# Mutational analysis of a nanobody against a bacterial aspartyl protease

Target, a bacterial aspartyl protease: MRIYKVQRIGGLMIVKAYLKGPEAIAYPKLLIDTGSTYTIIAQEILESIGCSPALAEERKRIVTASGYEMLPVVKVQRFSCLGCSVENGHVLAHTFPFGTYVDGLLGMDFLQRFLIDIRPFSGEVILRCETGKKKN

Starting nanobody, numbered sequentially: QVQLVESGGGLVQPGGSLRLSCVDSRSTVSTSLPNWYRQAPGKERELVAALNIVGGTAYADSVKGRFTISRDNAKNTVYLQMRDLKPEDTAVYYCNLYDIRALAYSPWGQGTQVTVSS

Every structure is modelled, and every statement about binding is a prediction drawn from those models rather than a measurement.

## Variant 1

The nanobody receives p.Thr31Ser and p.Pro34Leu in CDR1, p.Gly56Ile in CDR2 and p.Ala102Arg in CDR3. Initially, Thr31 rests on target Leu12, Ala102 grazes target Thr64 and Ala65, and the other two make no lasting contact.

Predicted binding is stronger, and this variant becomes the baseline. Ser31 keeps its contact, while Arg102 lies against target Ala65 and forms a backbone-to-backbone hydrogen bond with it. Better seating against this target loop may explain the gain, although no mutation is tested alone.

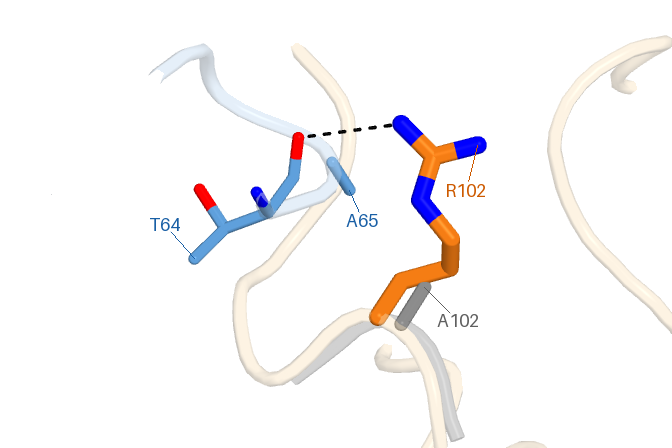
Mutation p.Ala102Arg beside target Thr64 and Ala65, with the old side chain gray, the new one orange and target residues blue. These views use one predicted model apiece and draw its polar contacts as dashes; the discussion ignores those that don't recur across predictions.

## Variant 2

This variant combines p.Leu33Met in CDR1 with p.Tyr98Phe, p.Arg102Lys and p.Leu103Ile in CDR3. Leu33 contacts target Pro97, Gly99 and Thr100, and Tyr98 and Arg102 hydrogen-bond to target His94 and Ala65, respectively. Leu103 sits among target Ile40, His94, Phe96 and Leu105.

It is expected to be a much weaker binder. The nanobody shifts, both hydrogen bonds disappear, and its Arg101 leaves target Leu31 and Asp33. The loss probably reflects disturbance across CDR3.

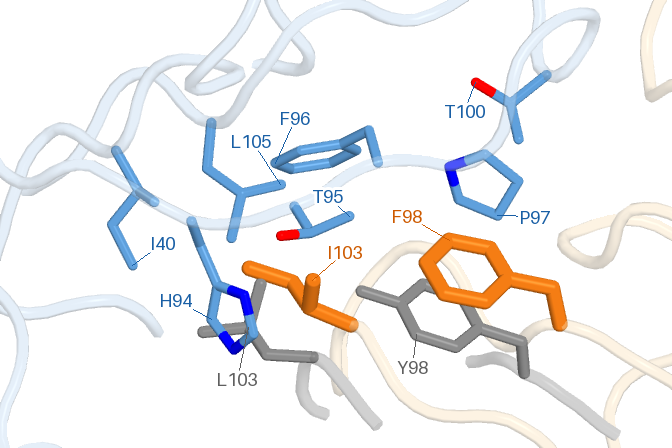
Mutations p.Leu103Ile and p.Tyr98Phe near target Ile40, His94, Phe96 and Pro97.

## Variant 3

CDR1 mutation p.Ser30Phe accompanies p.Ile100Val, p.Arg102Lys and p.Leu103Ile in CDR3. Ser30 brushes target Leu12, Ile100 meets target Thr100 and Val102, and Arg102 and Leu103 sit as above.

Predicted binding is weaker. Phe30 rests on target Leu12 and Ile103 adds target Ile62 and Thr64, but Val100 loses target Val102 and Lys102 lacks the backbone hydrogen bond. These losses may outweigh the added nonpolar contact.

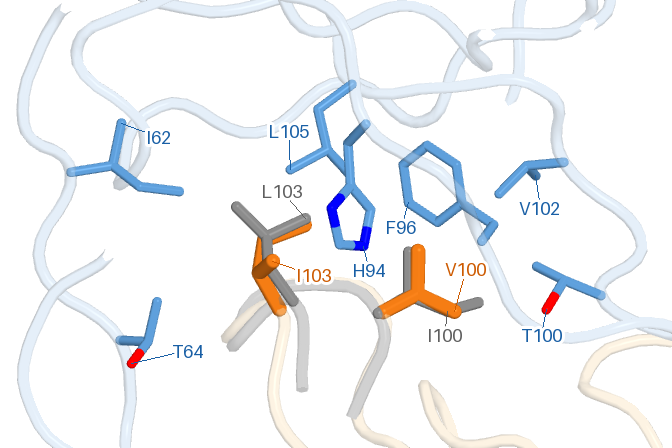
Mutations p.Leu103Ile and p.Ile100Val with target Ile62, Phe96, Thr100 and Val102.

## Variant 4

Here p.Val54Ala shortens a CDR2 residue touching target Ile9 and Tyr101, and p.Ala104Leu enlarges a CDR3 residue skimming target Thr64, Ala65, Ser66 and Glu69.

Predicted binding is essentially unchanged, so the baseline stays. Ala54 keeps only target Tyr101, Leu104 meets target Thr64, and nanobody Leu33 and Arg101 lose some contact. The mutations may each matter little, or may offset each other.

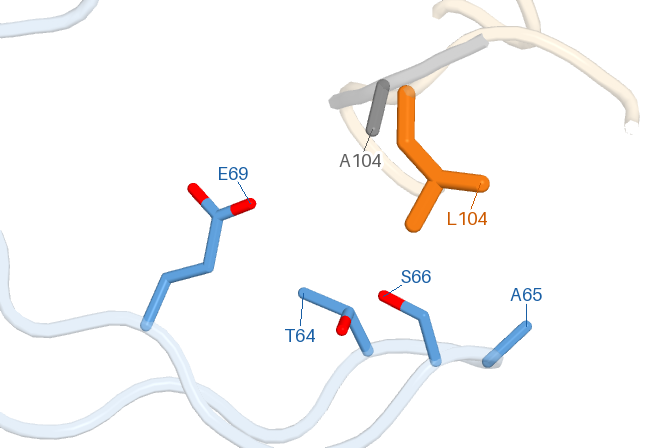
Mutation p.Ala104Leu beside target Thr64, Ala65, Ser66 and Glu69.

## Variant 5

Mutations p.Leu33Thr, p.Asn52Leu, p.Arg101Tyr and p.Arg102Leu span all three CDRs. Leu33 and, faintly, Asn52 touch the target loop around Gly99. Arg101 contacts target Leu31 and Asp33, and Arg102 pairs with target Ala65.

The result is expected to be a much weaker binder. It cannot be placed reliably on the target, so its contacts are unknown. Removing a positive charge beside the target's acidic Asp33 is one plausible cause.

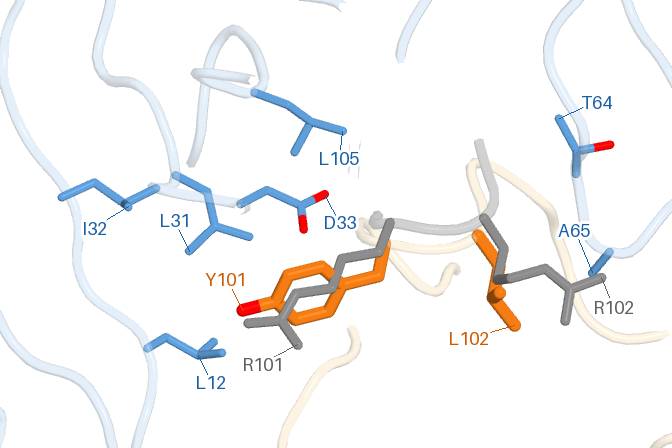
Mutations p.Arg101Tyr and p.Arg102Leu with target Leu31, Asp33 and Ala65.

## Variant 6

Mutation p.Ser31Arg replaces a small residue against target Leu12, while p.Ile53Phe alters a CDR2 residue against target Tyr101.

Predicted binding is weaker than the baseline's. Phe53 additionally reaches target Ile9, Leu12, Ile14 and Val102, but Arg31 scarcely meets Leu12, and nanobody Leu33, Ile100 and Leu103 all lose contacts. A long, charged side chain may suit the target leucine poorly, or the new ring may displace neighboring loops.

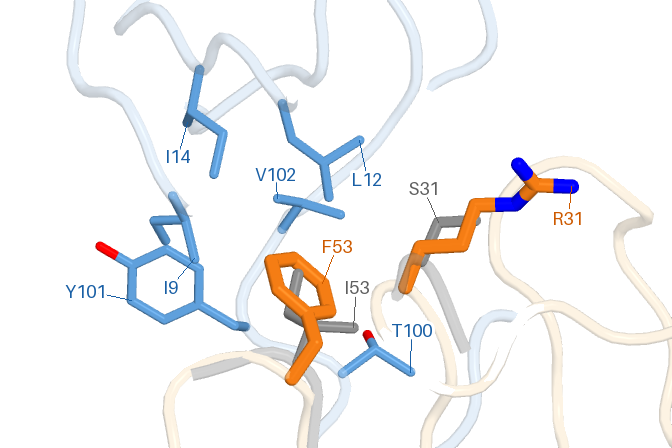
Mutations p.Ile53Phe and p.Ser31Arg near target Ile9, Leu12, Ile14 and Tyr101.

## Variant 7

This variant joins p.Val54Ala to CDR3 mutations p.Tyr98Val, p.Arg102Ser and p.Tyr105Trp. Val54 touches target Ile9 and Tyr101, and Tyr98 engages target His94, Phe96 and Pro97. Arg102 and Tyr105 lie on target Ala65 and Pro97, respectively.

Predicted binding is much weaker, and no dependable binding orientation emerges. Losing the aromatic ring at nanobody position 98 could contribute, since valine covers far less surface.

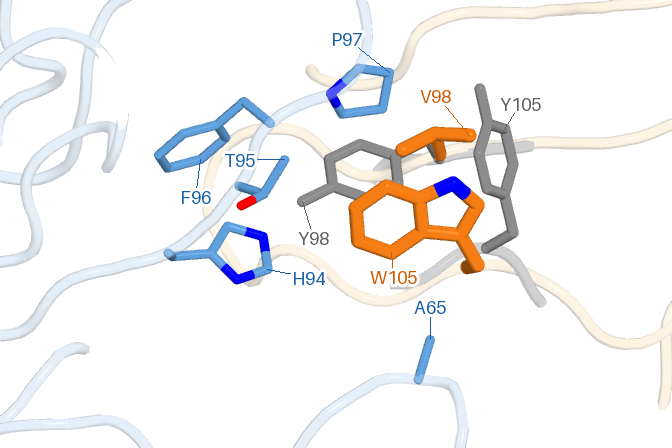
Mutations p.Tyr105Trp and p.Tyr98Val, overlaid on the baseline pose, with target His94, Phe96 and Pro97.

## Variant 8

Mutations p.Leu33Tyr and p.Asn52Glu face the same target loop. Leu33 covers target Pro97, Gly99 and Thr100, while Asn52 just reaches Gly99.

The pair is expected to give a weaker binder. Glu52 hydrogen-bonds to the backbone of target Tyr101, but Tyr33 retains only target Thr100, and nanobody Ile100 and Leu103 lose contacts. The new bond may not repay the poorer fit or the cost of partly burying a charge.

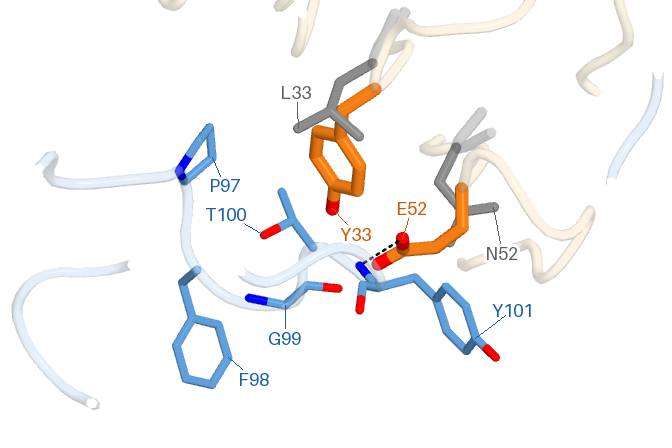
Mutations p.Leu33Tyr and p.Asn52Glu along target Pro97 to Tyr101.

## Variant 9

CDR3 receives p.Tyr98Phe and p.Ser106Met. Tyr98 hydrogen-bonds to target His94 and leans on target Phe96 and Pro97, while Ser106 grazes target Ala65.

Predicted binding stays about level, and the baseline is retained. Phe98 loses the hydrogen bond but keeps the ring contacts and adds target Thr100, and Met106 settles against Ala65. The ring seems more important than its hydroxyl, unless methionine compensates. Thus p.Tyr98Phe alone probably does not explain variant 2.

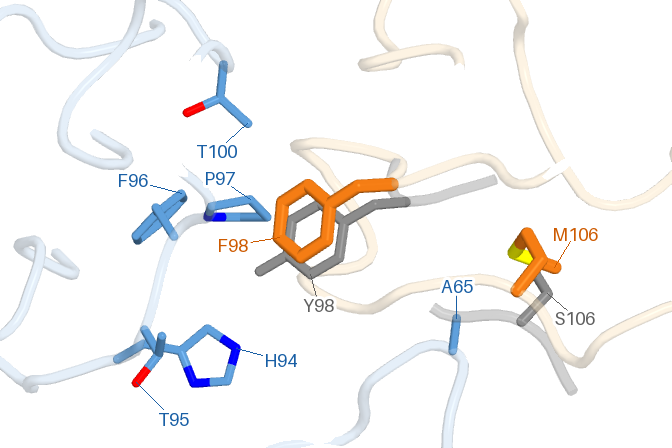
Mutations p.Tyr98Phe and p.Ser106Met with target Ala65, His94, Phe96 and Pro97.

## Variant 10

Mutations p.Leu33Ile and p.Tyr105Pro change two residues that touch target Pro97. Leu33 also meets target Gly99 and Thr100.

This variant is expected to be a weaker binder. Ile33 loses Gly99, and Pro105 leaves Pro97 for a marginal contact with target Ala65. Proline removes an aromatic surface and restricts the CDR3 backbone, either of which could be costly.

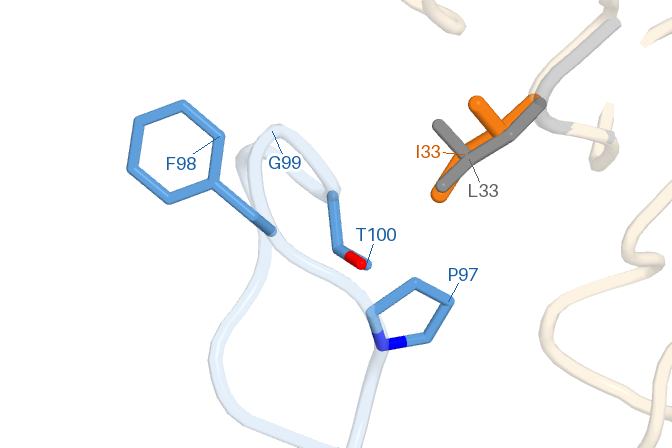
Mutation p.Leu33Ile beside target Pro97 to Thr100.

## Variant 11

Mutation p.Arg101Thr changes the residue against target Leu31 and Asp33, and p.Leu103Phe enlarges the one among target Ile40, His94, Phe96 and Leu105.

Predicted binding becomes much weaker. Thr101 hardly reaches the target, and although Phe103 adds target Ile62 and Thr64, nanobody Tyr98 loses Phe96. Likely causes are the loss of arginine's reach and charge near Asp33, crowding by the new ring, or both.

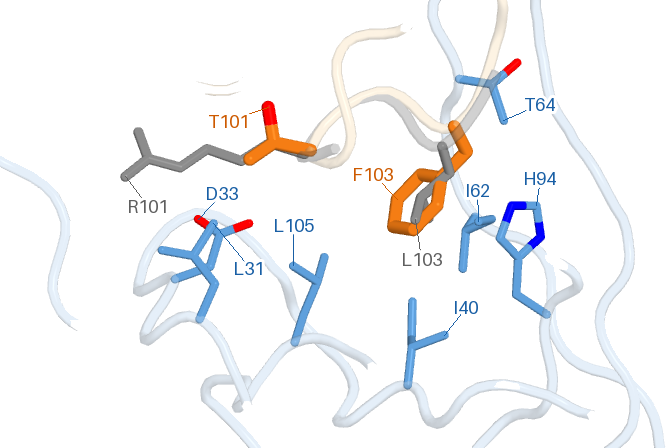
Mutations p.Leu103Phe and p.Arg101Thr near target Leu31, Asp33, Ile40 and His94.

## Variant 12

Adjacent mutations p.Arg102His and p.Leu103Ser replace the partner of target Ala65 and the leucine in the largely hydrophobic patch around target Phe96.

A much weaker binder is expected, and the model gives no trustworthy placement. Small, polar serine probably covers that patch poorly, although histidine may share the responsibility.

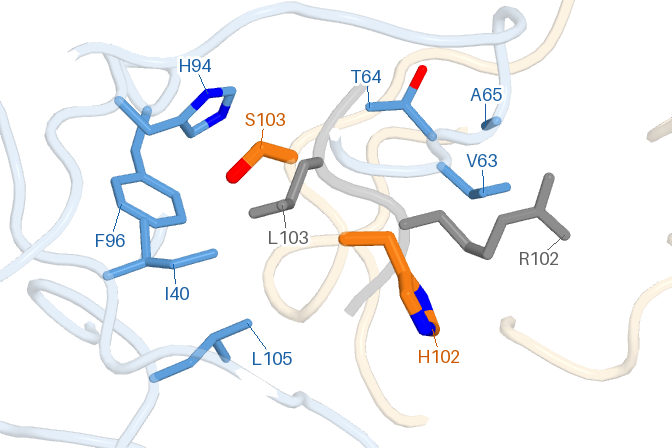
Mutations p.Leu103Ser and p.Arg102His, overlaid on the baseline pose, with target Ile40, Ala65 and Phe96.

## Variant 13

Mutation p.Thr28Ser, at a CDR1 position without lasting target contact, accompanies p.Val54Ala, where valine touches target Ile9 and Tyr101.

Predicted binding is stronger, and both mutations enter the baseline. Ser28 makes no stable contact, Ala54 keeps only Tyr101, and nanobody Arg101 loses target Leu31. The contacts do not explain the gain, and p.Val54Ala brings no net benefit with a different partner in variant 4.

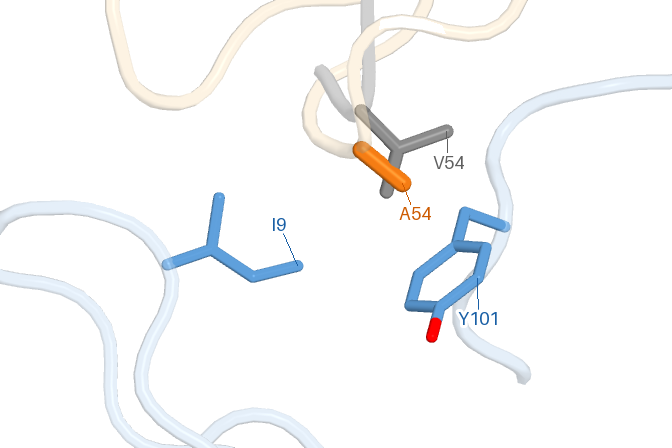
Mutation p.Val54Ala beside target Ile9 and Tyr101.

## Variant 14

CDR3 receives p.Arg102Tyr and p.Leu103Ala. In the current baseline, Arg102 hydrogen-bonds to target Ala65, and Leu103 contacts target Ile40, Ile62, His94, Phe96 and Leu105.

The variant is expected to be a weaker binder. Tyr102 loses the backbone bond, and Ala103 only skims target Thr64, Glu69 and His94. Alanine appears too short for the hydrophobic patch, although its effect is not isolated.

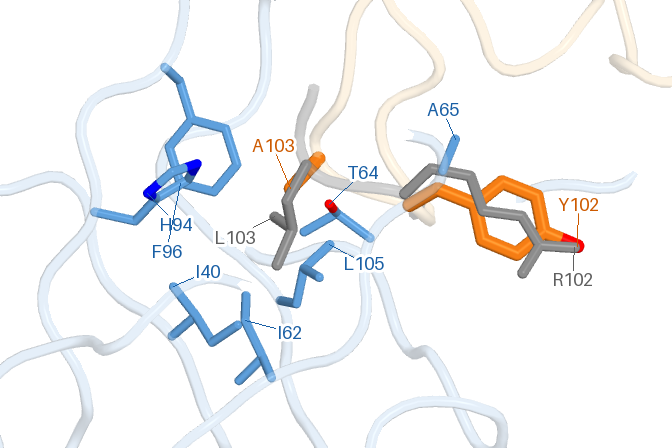
Mutations p.Leu103Ala and p.Arg102Tyr with target Ile40, Ala65, His94 and Phe96.

## Variant 15

CDR1 receives p.Ser30Met and p.Leu33Asn. Ser30 lightly touches target Leu12, and Leu33 now rests only on target Gly99.

The combination is expected to be a stronger binder and becomes the baseline. Met30 lies against target Gly11 and Leu12, and Asn33 hydrogen-bonds to target Thr100, although nanobody Leu103 loses target Leu105. Flexible nonpolar cover for the target's leucine and a polar partner for its threonine may both contribute.

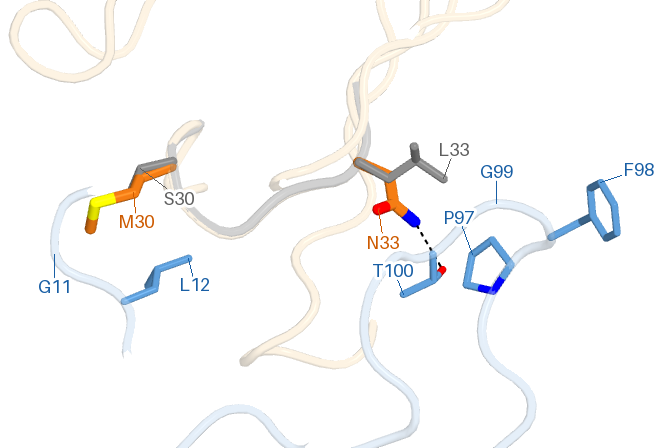
Mutations p.Leu33Asn and p.Ser30Met near target Gly11, Leu12, Gly99 and Thr100.

## Variant 16

Mutation p.Met30Ser reverts the residue against target Gly11 and Leu12, while p.Ala54Leu enlarges the one against target Tyr101.

Predicted binding is far weaker. Ser30 only grazes Leu12, and although Leu54 gains target Ile9, nanobody Asn52 loses a hydrogen bond to the target Gly99 backbone and nanobody Asn33 loses packing against target Thr100. Methionine's contact may be valuable, and bulk at position 54 may unseat its neighbors.

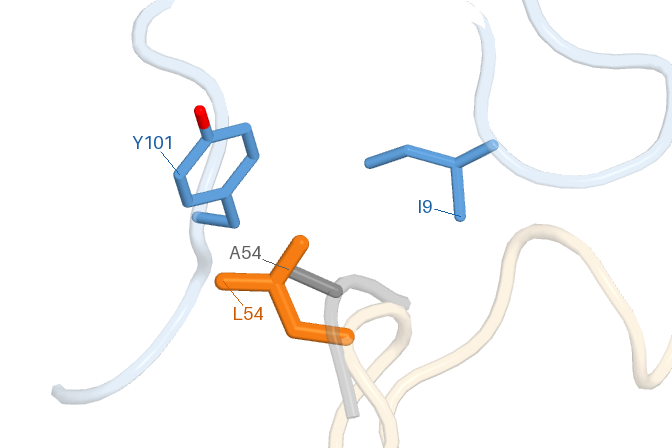
Mutation p.Ala54Leu beside target Ile9 and Tyr101.

## Variant 17

Mutations p.Ser31Arg and p.Ile100Phe enlarge two side chains. Ser31 meets target Leu12, and Ile100 meets target Thr100 and Val102.

This variant is expected to be a much weaker binder, with no reliable pose to inspect. Crowding is a plausible cause. Both variants carrying Arg31 fare worse, although neither isolates it.

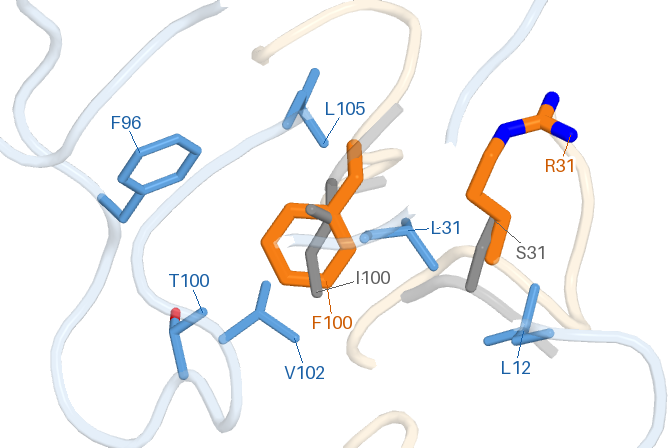
Mutations p.Ile100Phe and p.Ser31Arg with target Leu12, Phe96, Thr100 and Val102.

## Final design and target preferences

The best design is variant 15, which is expected to be a much stronger binder than the starting nanobody. It carries p.Thr28Ser, p.Ser30Met, p.Thr31Ser, p.Leu33Asn, p.Pro34Leu, p.Val54Ala, p.Gly56Ile and p.Ala102Arg.

Final sequence: QVQLVESGGGLVQPGGSLRLSCVDSRSSVMSSNLNWYRQAPGKERELVAALNIAGITAYADSVKGRFTISRDNAKNTVYLQMRDLKPEDTAVYYCNLYDIRRLAYSPWGQGTQVTVSS

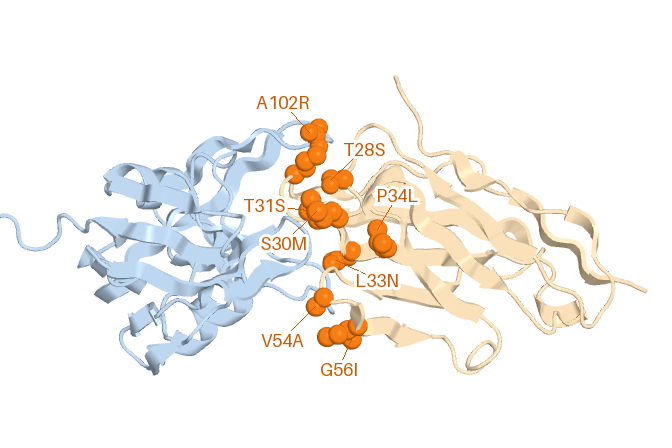
The final complex, with the target pale blue, the nanobody pale orange and side chains that differ from the start as orange spheres.

Because mutations always come in groups, preferences at single positions are inferences. In CDR3, the predictions favor an aromatic ring at 98 against target Phe96 and Pro97, isoleucine at 100 against target Val102, and tyrosine at 105 beside target Pro97. They also favor arginine at 101 near target Asp33, arginine at 102 against target Ala65, and a medium-sized, nonpolar leucine at 103 against target His94 and Phe96.

In CDR1 and CDR2, they favor methionine at 30 and a small residue at 31 beside target Leu12, asparagines at 33 and 52 for hydrogen bonds to target Thr100 and Gly99, and isoleucine at 53 with a compact residue at 54 against target Tyr101.

The predictions disfavor combinations that replace either CDR3 arginine, shrink nanobody Leu103, or put bulky side chains at nanobody positions 31, 54 or 100. Extra contact alone is a poor guide, since several larger side chains touch more of the target while their neighbors lose contact and predicted binding weakens.